Side-chain changes in a minibinder designed against a Planifilum MarR-family regulator

The target was a MarR-family DNA-binding transcriptional regulator from Planifilum, or possibly one domain of it.

Target sequence: MNSRLAAIQEFESTLRVVFRSIHKDLSDLLGDQMTMAEYHVLKILHRDGSLRITDLAHDLGVSLSHVTNVTDRLEDKGWVVRRRSERDRRSVELHITEAGRKRMDQLLREKEKYFQEKLSSLPTETIHTLNDLLKRLI

Starting minibinder sequence: GMTEELREELREEFREVIEKFIRQNERLIRRARAGDNLKHALSESEDEYAQAKADLRFIMSFYPADGLPILRRFMRLLRRLYRRYRRELRRQ

Modelled complex:
């Protein structure tokens, strides 16, 4: 009983440290080149190609003025452009540019490399076992 | 609840968030003093504030509710720092 409780407490602590470490490392990949808000906007546009500014504000749970400011910075960097919607000319759409897509592709490759290195000491079978065990906690 | 050891661990985690926020805003002030776009600097400071708040909440989610008074104290500190940095940026 006490040995089991101690093991559970250690697991909780280990999980906390691991998640914080990964979160910090991924945030550090952005560096000084991009804020997390800019990253979230680019990630959605990379997936969908375009999105109305109002839909983006709603999806992120932030004010329209906040999204507008983020968009201004992304446009100045050449990663997005504003266009009027073909379906509704009163609405403004954001579109990812080729430069923005290349930047996101680079970040995605850096993330992939990060996890490859993070797990490099583990055989593939061990990674599968870890996934299966963690899935039992969901 | 929480042991004093666990409370100090939580405080240390929160300090790291605060220290990062300070470094980012000091960088933004240096860039503004050098003539960089002030509107963008104010906007970036707002982004950093929102992210710092999210980071404090994320960290707190791993600790018992006994830590909520500590979270509230750091949230007030963060807000005071943010208001001070916005005033400093606007003077540029």
């Amino acid at each position: 009983m006490n040995s089991r409780l101690a093991a559970i407490q250690e697991f909780e602590s280990t999980l906390r440290v691991v998640f914080r470490s990964i979160h910090k490392d991924l945030s550090d990949l952005l560096g000084d080149q991009m804020t997390m808000a800019e990253y979230h906007v680019l990630k959605i546009l990379h997936r969908d190609g375009s999105l109305r500014i109002t839909d983006l504000a709603h999806d992120l749970g932030v004010s329209l003025s906040h999204v507008t400011n983020v968009t201004d910075r992304l446009e100045d960097k050449g990663w997005v452009v504003r266009r009027r919607s073909e379906r509704d000319r009163r609405s403004v759409e954001l579109h990812i540019t080729e430069a923005g897509r290349k930047r996101m592709d680079q970040l995605l490759r850096e993330k992939e490399k990060y996890f490859q290195e993070k797990l490099s000491s583990l055989p593939t079978e061990t990674i599968h076992t870890l996934n299966d065990l963690l899935k039992r906690l969901i | 609840g929480m042991t004093e050891e666990l409370r100090e661990e939580l405080r240390e985690e929160f300090r790291e968030v605060i220290e990062k926020f300070i470094r980012q805003n000091e960088r933004l002030i240096r860039r503004a003093r050098a003539g960089d776009n002030l509107k963008h600097a104010l906007s970036e400071s707002e982004d950093e504030y929102a992210q710092a708040k999210a980071d404090l909440r994320f960290i707190m989610s791993f600790y018992p509710a006994d830590g909520l008074p500590i979270l509230r104290r750091f949230m007030r500190l963060l807000r005071r720092l943010y208001r001070r940095y916005r005033r400093e940026l606007r003077r540029q």

All structures and binding effects described here were computed, and none was measured.

(1) The S43A/E44D change seemed to hurt predicted binding severely relative to the starting design, which served as the reference (the best design so far). On binder helix 2, S43 had packed against target N69 and hydrogen-bonded to target R73, while E44 also lay against R73. Alanine has no hydroxyl and aspartate is shorter than glutamate, so either could have weakened the hold on this arginine. The mutant could not be placed reliably on the target and was dropped.

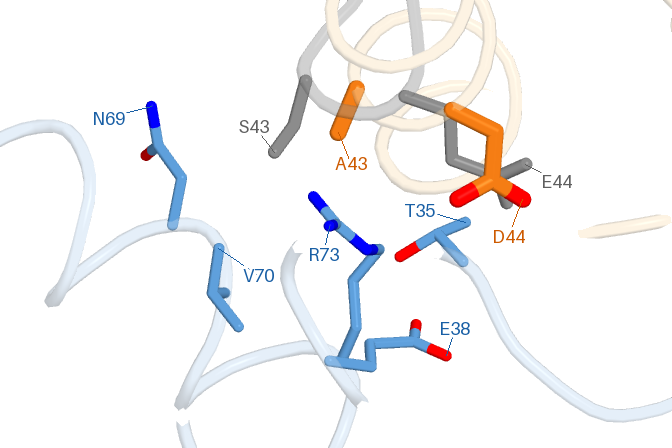
S43A/E44D near target T35, E38, N69, V70 and R73, with old side chains in gray, new ones in orange and target residues in blue. Dashes in these pictures mark polar contacts in a single prediction; some don't hold up in repeat predictions, and the text doesn't count them.

(2) E13L/E46R: a worse binder by prediction, and not retained. E13, on binder helix 1, had packed against target R20 and formed a salt bridge with it, whereas E46, on helix 2, only grazed target H66 and N69. Leucine cannot pair with an arginine's charge, making the lost bridge a plausible cause. However, the mutant's pose was uncertain, and the new arginine at position 46 may also have contributed.

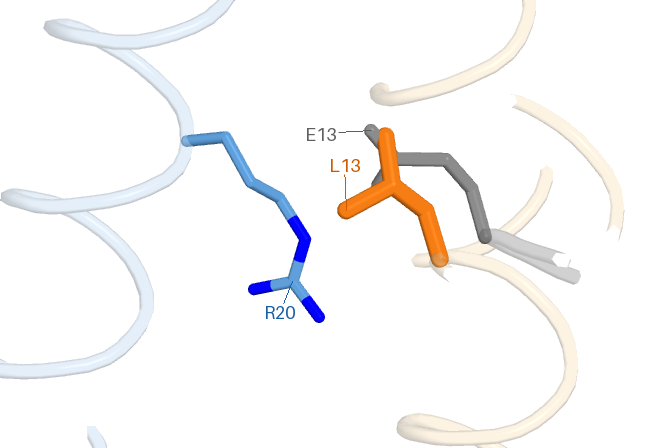
E13L beside target R20.

(3) In the L6F/F58L variant, predicted recognition of the target was essentially unchanged. On binder helix 1, F6 packed against target R16, which L6 had scarcely reached. On helix 2, L58 rested on target H23 as the phenylalanine had, suggesting that this contact did not require a ring. Elsewhere, binder I59 gained contact with target R20, and binder D47 lost its hydrogen bond to target H66. Neither change was kept.

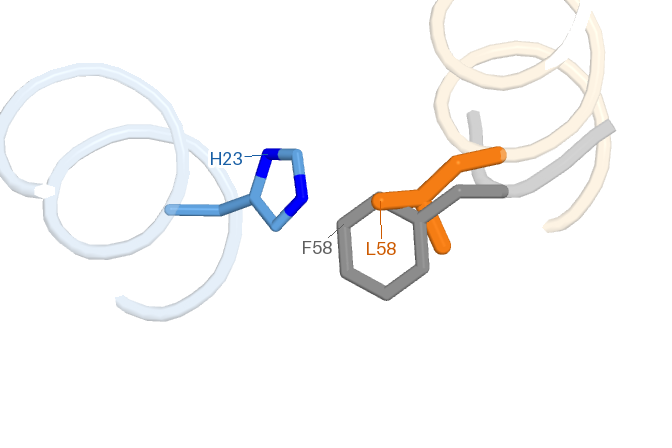
F58L beside target H23.

(4) The F58Y/P64S change seemed to do little to predicted binding. Tyrosine preserved the packing of binder position 58 on target H23, and position 64, in a binder loop, made no lasting target contact as either proline or serine. Again, binder I59 met target R20 while the bond from binder D47 to target H66 disappeared. The starting design remained the reference.

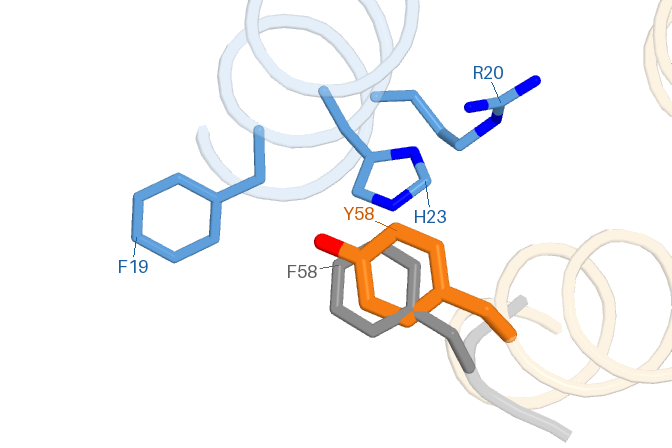
F58Y with target F19, R20 and H23.

(5) K39L/Y63L: a much worse predicted binder, which was discarded. K39, on binder helix 2, had made only glancing contact with target N69 and D72, while the loop residue Y63 had packed on target R16. Leucine removed a positive charge near D72 at one position and, at the other, an aromatic face suited to lying against arginine. No dependable complex emerged, and the two effects could not be separated.

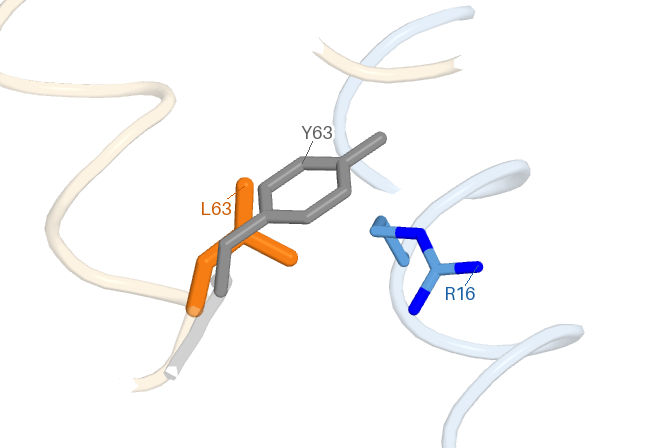
Y63L near target R16, with the mutant superposed on the reference pose.

(6) In the R27E/D47G variant, modelled recognition was far poorer, with no reliable pose. D47, on binder helix 2, had hydrogen-bonded to target T35 and H66, packed on T35 and formed a salt bridge with target R73. Glycine could supply none of these side-chain interactions. On helix 1, binder R27 had rested against target D32, where a glutamate would bring like charges together. Both changes were plausible liabilities, and neither was adopted.

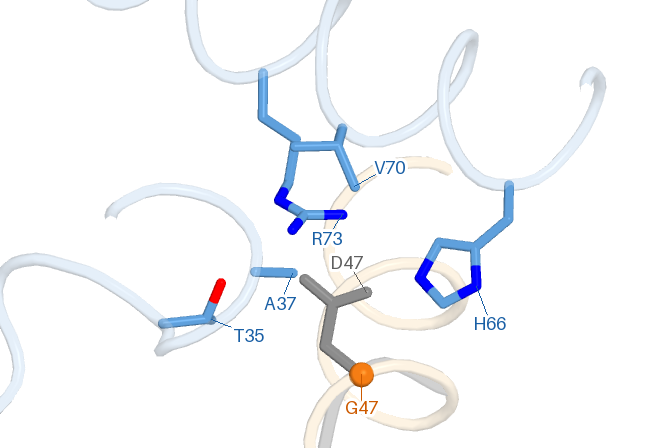
D47G near target T35, A37, H66, V70 and R73, with the mutant superposed on the reference pose.

(7) The E46L/Y63W change appeared to hurt predicted binding greatly and was not carried forward. Leucine replaced a binder glutamate lying at the fringe of target H66 and N69, and tryptophan replaced the tyrosine packed on target R16. The mutant had no well-defined placement. Together with mutant 5, this hinted that position 63 needed the particular size or hydroxyl of tyrosine, although a second change accompanied it each time.

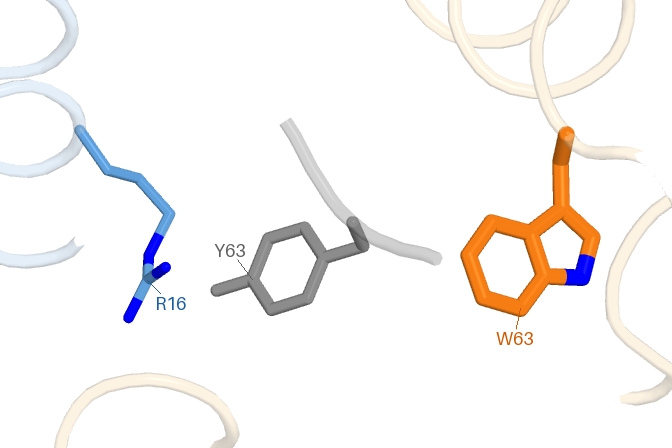
Y63W near target R16, with the mutant superposed on the reference pose.

(8) H40F/E48Y: a better predicted binder, which became the reference. On binder helix 2, H40 had packed on target R73 and D76 and hydrogen-bonded to D76. F40 gave up that bond but extended the packing to target D72. Y48 settled against target T35, which E48 had only brushed. Binder K20 also gained a salt bridge with target D28, and binder I59 packed on target R20. Broader coverage by the two rings may explain the gain, but their separate shares were unknown.

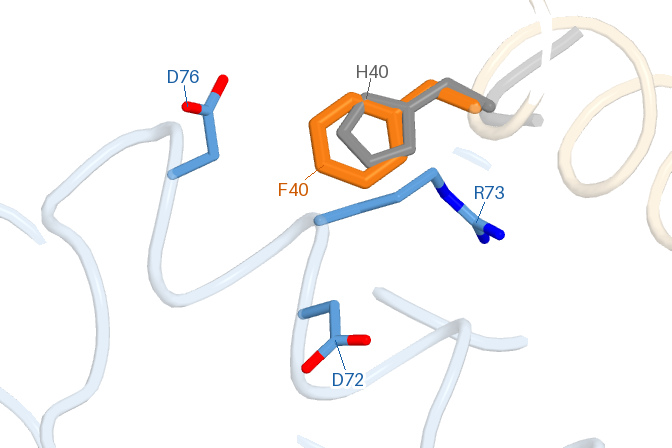
H40F with target D72, R73 and D76.

(9) In the E9S/R27F variant, recognition was predicted to be poorer. In the reference, binder E9 formed a salt bridge with target R16, and binder R27 both packed on target D32 and paired with its charge. S9 made no persistent contact, and F27 barely reached D32. Helix 1 thus lost two charge pairs without replacement, a likely reason for the decline, and both changes were set aside.

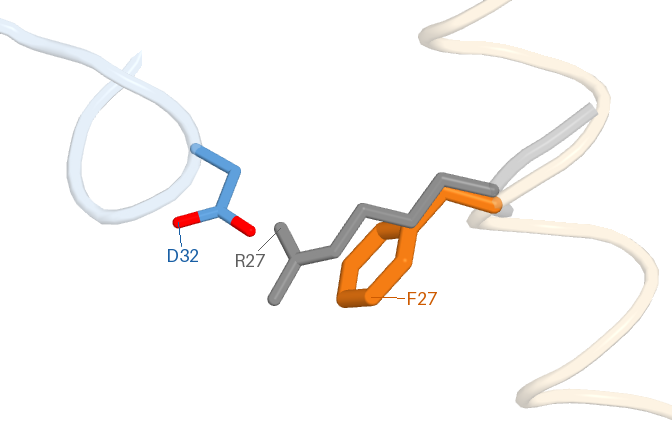
R27F beside target D32.

(10) The E9K/E44D change seemed to do major harm to predicted binding, so the reference stood. Lysine put a positive charge where binder E9 had paired with target R16. Binder E44 had packed on target R73, although close to the like charge of target E38, and aspartate shortened it while keeping that charge. As in mutant 1, which shared E44D, the pose was unreliable. This cast suspicion on the shorter side chain, though repulsion at position 9 could equally have been responsible here.

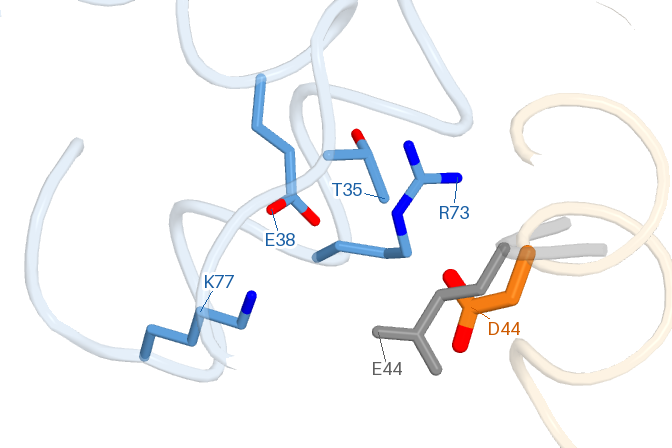
E44D with target T35, E38, R73 and K77.

(11) Y48F/Q51R: a worse binder in the model, and not retained. On binder helix 2, F48 still packed on target T35. R51 kept the contact that glutamine had made with target M36 and added a hydrogen bond to target H23. The contacts therefore did not explain the decline, and an additional hydrogen bond was no guarantee of a better prediction.

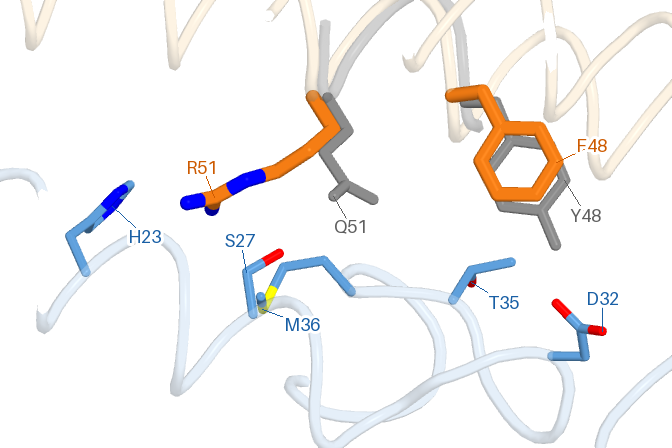
Y48F/Q51R with target H23, S27, D32, T35 and M36.

(12) In the E13D/F62L variant, predicted recognition of the target was better, and this mutant became the reference. Binder D13 preserved both the packing and the salt bridge with target R20, unlike the uncharged substitution in mutant 2, which could not have formed that bridge. On binder helix 2, L62 kept the phenylalanine's contacts with target R16 and F19 and also reached R20. The pair may have fitted more closely around R20, offsetting the loss of the hydrogen bond between binder D47 and target H66.

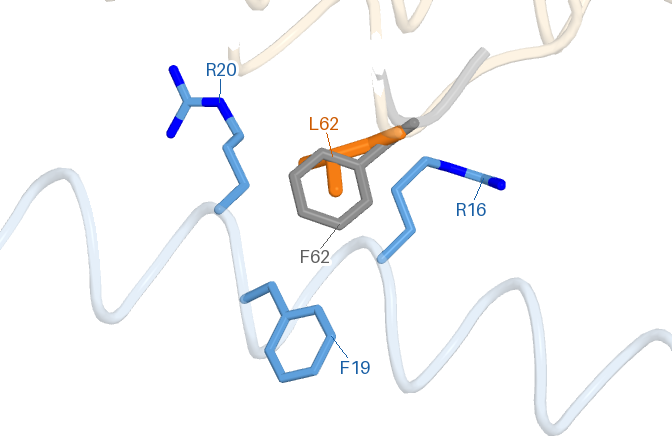
F62L with target R16, F19 and R20.

(13) The S43R/Y48N change was predicted to hurt substantially and was rejected. Binder S43 had hydrogen-bonded to target R73, so arginine introduced both bulk and positive charge beside another arginine. Asparagine removed the ring with which binder Y48 had covered target T35. Crowding, repulsion or lost packing could each have contributed, but no trustworthy pose was available to distinguish them.

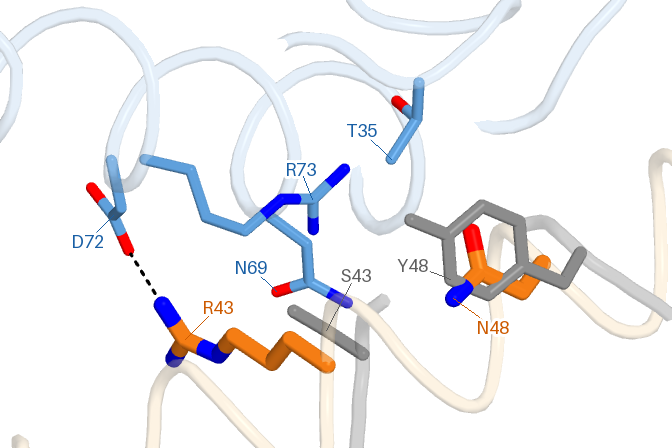
S43R/Y48N with target T35, N69, D72 and R73.

(14) S43G/F58Y: a better binder by prediction, adopted as the reference. Binder G43 lost the serine's hydrogen bond to target R73 and only skimmed N69 and R73, while binder Y58 continued to pack on target H23. Nearby, binder E44 gained packing on target T35, binder E46 packed on target H66, and binder D47 recovered its hydrogen bond to H66. Removing the side chain at position 43 may have let helix 2 sit closer, consistent with the poor predictions for the alanine and arginine mutants. F58Y had shown no benefit in mutant 4, but its different background prevented crediting glycine alone.

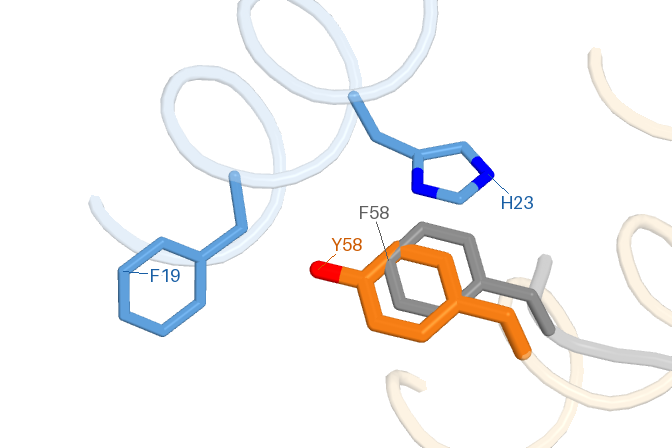
F58Y with target F19 and H23.

(15) In the E46A/D47G variant, computed recognition was much poorer, and the reference was kept. Binder A46 lost the packing on target H66. Binder D47, despite lying near the like charge of target E38, had bonded to T35 and H66, packed on T35 and A37, and paired with R73. G47 merely grazed T35 and R73. Binder F40 also lost target D72, and binder E44 lost T35. New hydrogen bonds from the binder G43 backbone to R73 and from binder Q51 to the target M36 backbone evidently did not compensate.

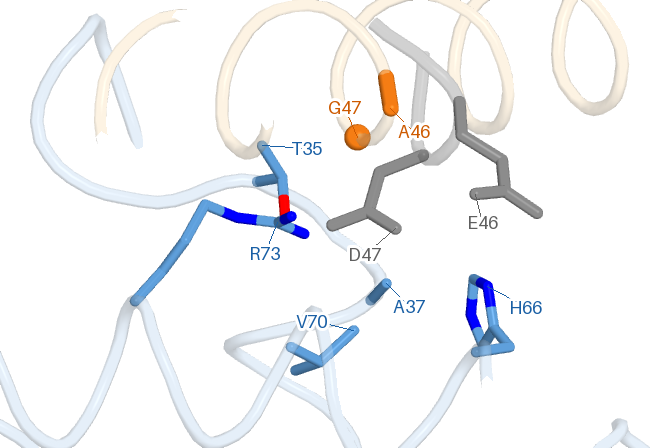
E46A/D47G with target T35, A37, H66, V70 and R73.

(16) The R27S/F40W change seemed to hurt the prediction markedly and was not kept. Binder S27 made no stable contact, forfeiting both the packing and the salt bridge with target D32. Binder W40 retained contact with target D72, R73 and D76 and added a hydrogen bond to D76. The visible losses pointed to position 27, in line with mutants 6 and 9, although a cost from the bulkier tryptophan could not be excluded.

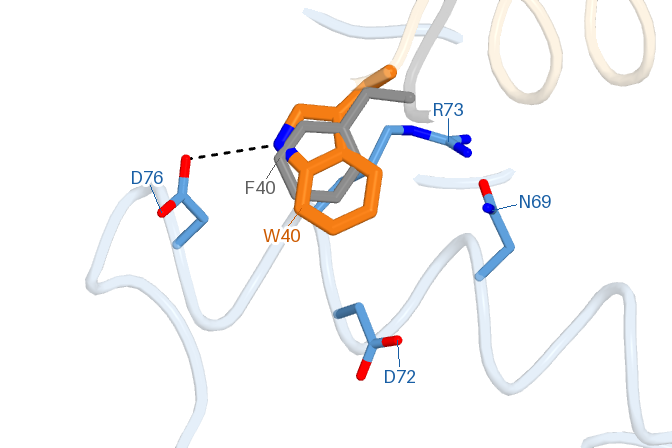
F40W with target N69, D72, R73 and D76.

(17) E44W/D47G: a far worse predicted binder, also discarded. Binder E44 had packed on target T35 and R73, whereas W44 lay against target Q33, E38 and K77. G47 again only brushed T35 and R73, losing the aspartate's polar network. Binder F40 lost target D72 and R73, and binder E46 lost target H66, suggesting that this stretch of helix 2 had shifted. All three mutants containing D47G fared far worse, though none tested it alone.

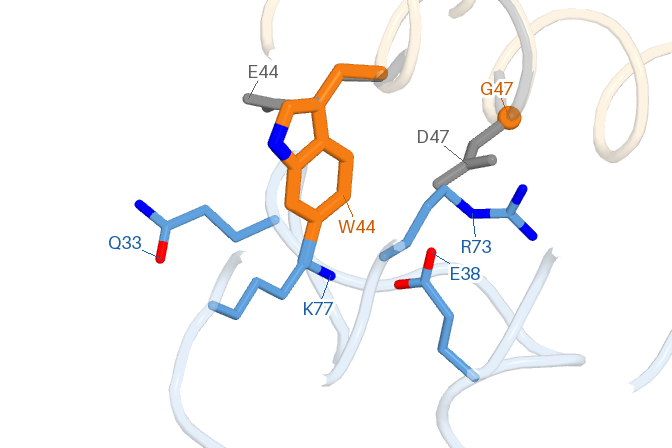
E44W/D47G with target Q33, E38, R73 and K77, with the reference binder superposed on the mutant's pose.

The best design overall was mutant 14, which carried E13D/H40F/S43G/E48Y/F58Y/F62L. It was predicted to bind far better than the starting design, with a confidently modelled interface.

Final sequence: GMTEELREELREDFREVIEKFIRQNERLIRRARAGDNLKFALGESEDYYAQAKADLRYIMSLYPADGLPILRRFMRLLRRLYRRYRRELRRQ

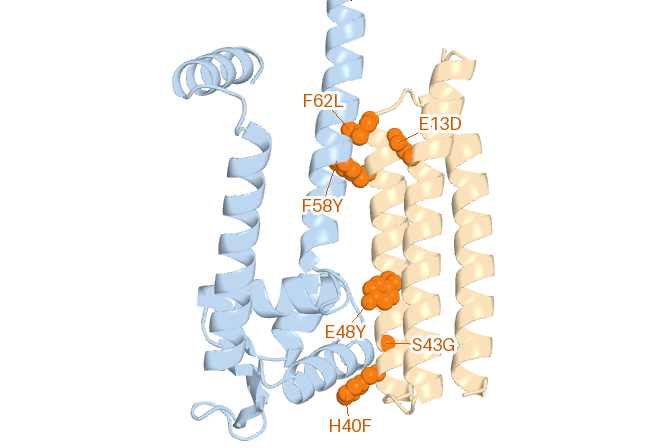
The final complex, with the target in pale blue, the binder in pale orange and side chains differing from the start as orange spheres.

Because changes came in pairs, preferences at individual positions remained inferences. On binder helix 1, the predictions favored charges complementary to the target: E9 facing R16, D13 and E16 facing R20, K20 facing D28, and R27 facing D32. On helix 2, they favored binder D47 linking target T35, H66 and R73, supported by glutamates at positions 44 and 46 and a glycine at 43.

Around these polar contacts, the predictions favored packing by binder F40 on target D72, R73 and D76, Y48 on T35, and Q51 on M36. Binder I59, L62 and the loop residue Y63 together covered target R16, F19 and R20. Position 58 accommodated phenylalanine, tyrosine or leucine against target H23.

The predictions argued against removing the acid at binder position 47, neutralizing or reversing the charges at 9, 13 and 27, replacing E44, E46 or Y63, and placing a bulky cation at 43. Extra hydrogen bonds did not rescue the mutants that gained them, and the favored designs kept the charge pairs while broadening the packing around them.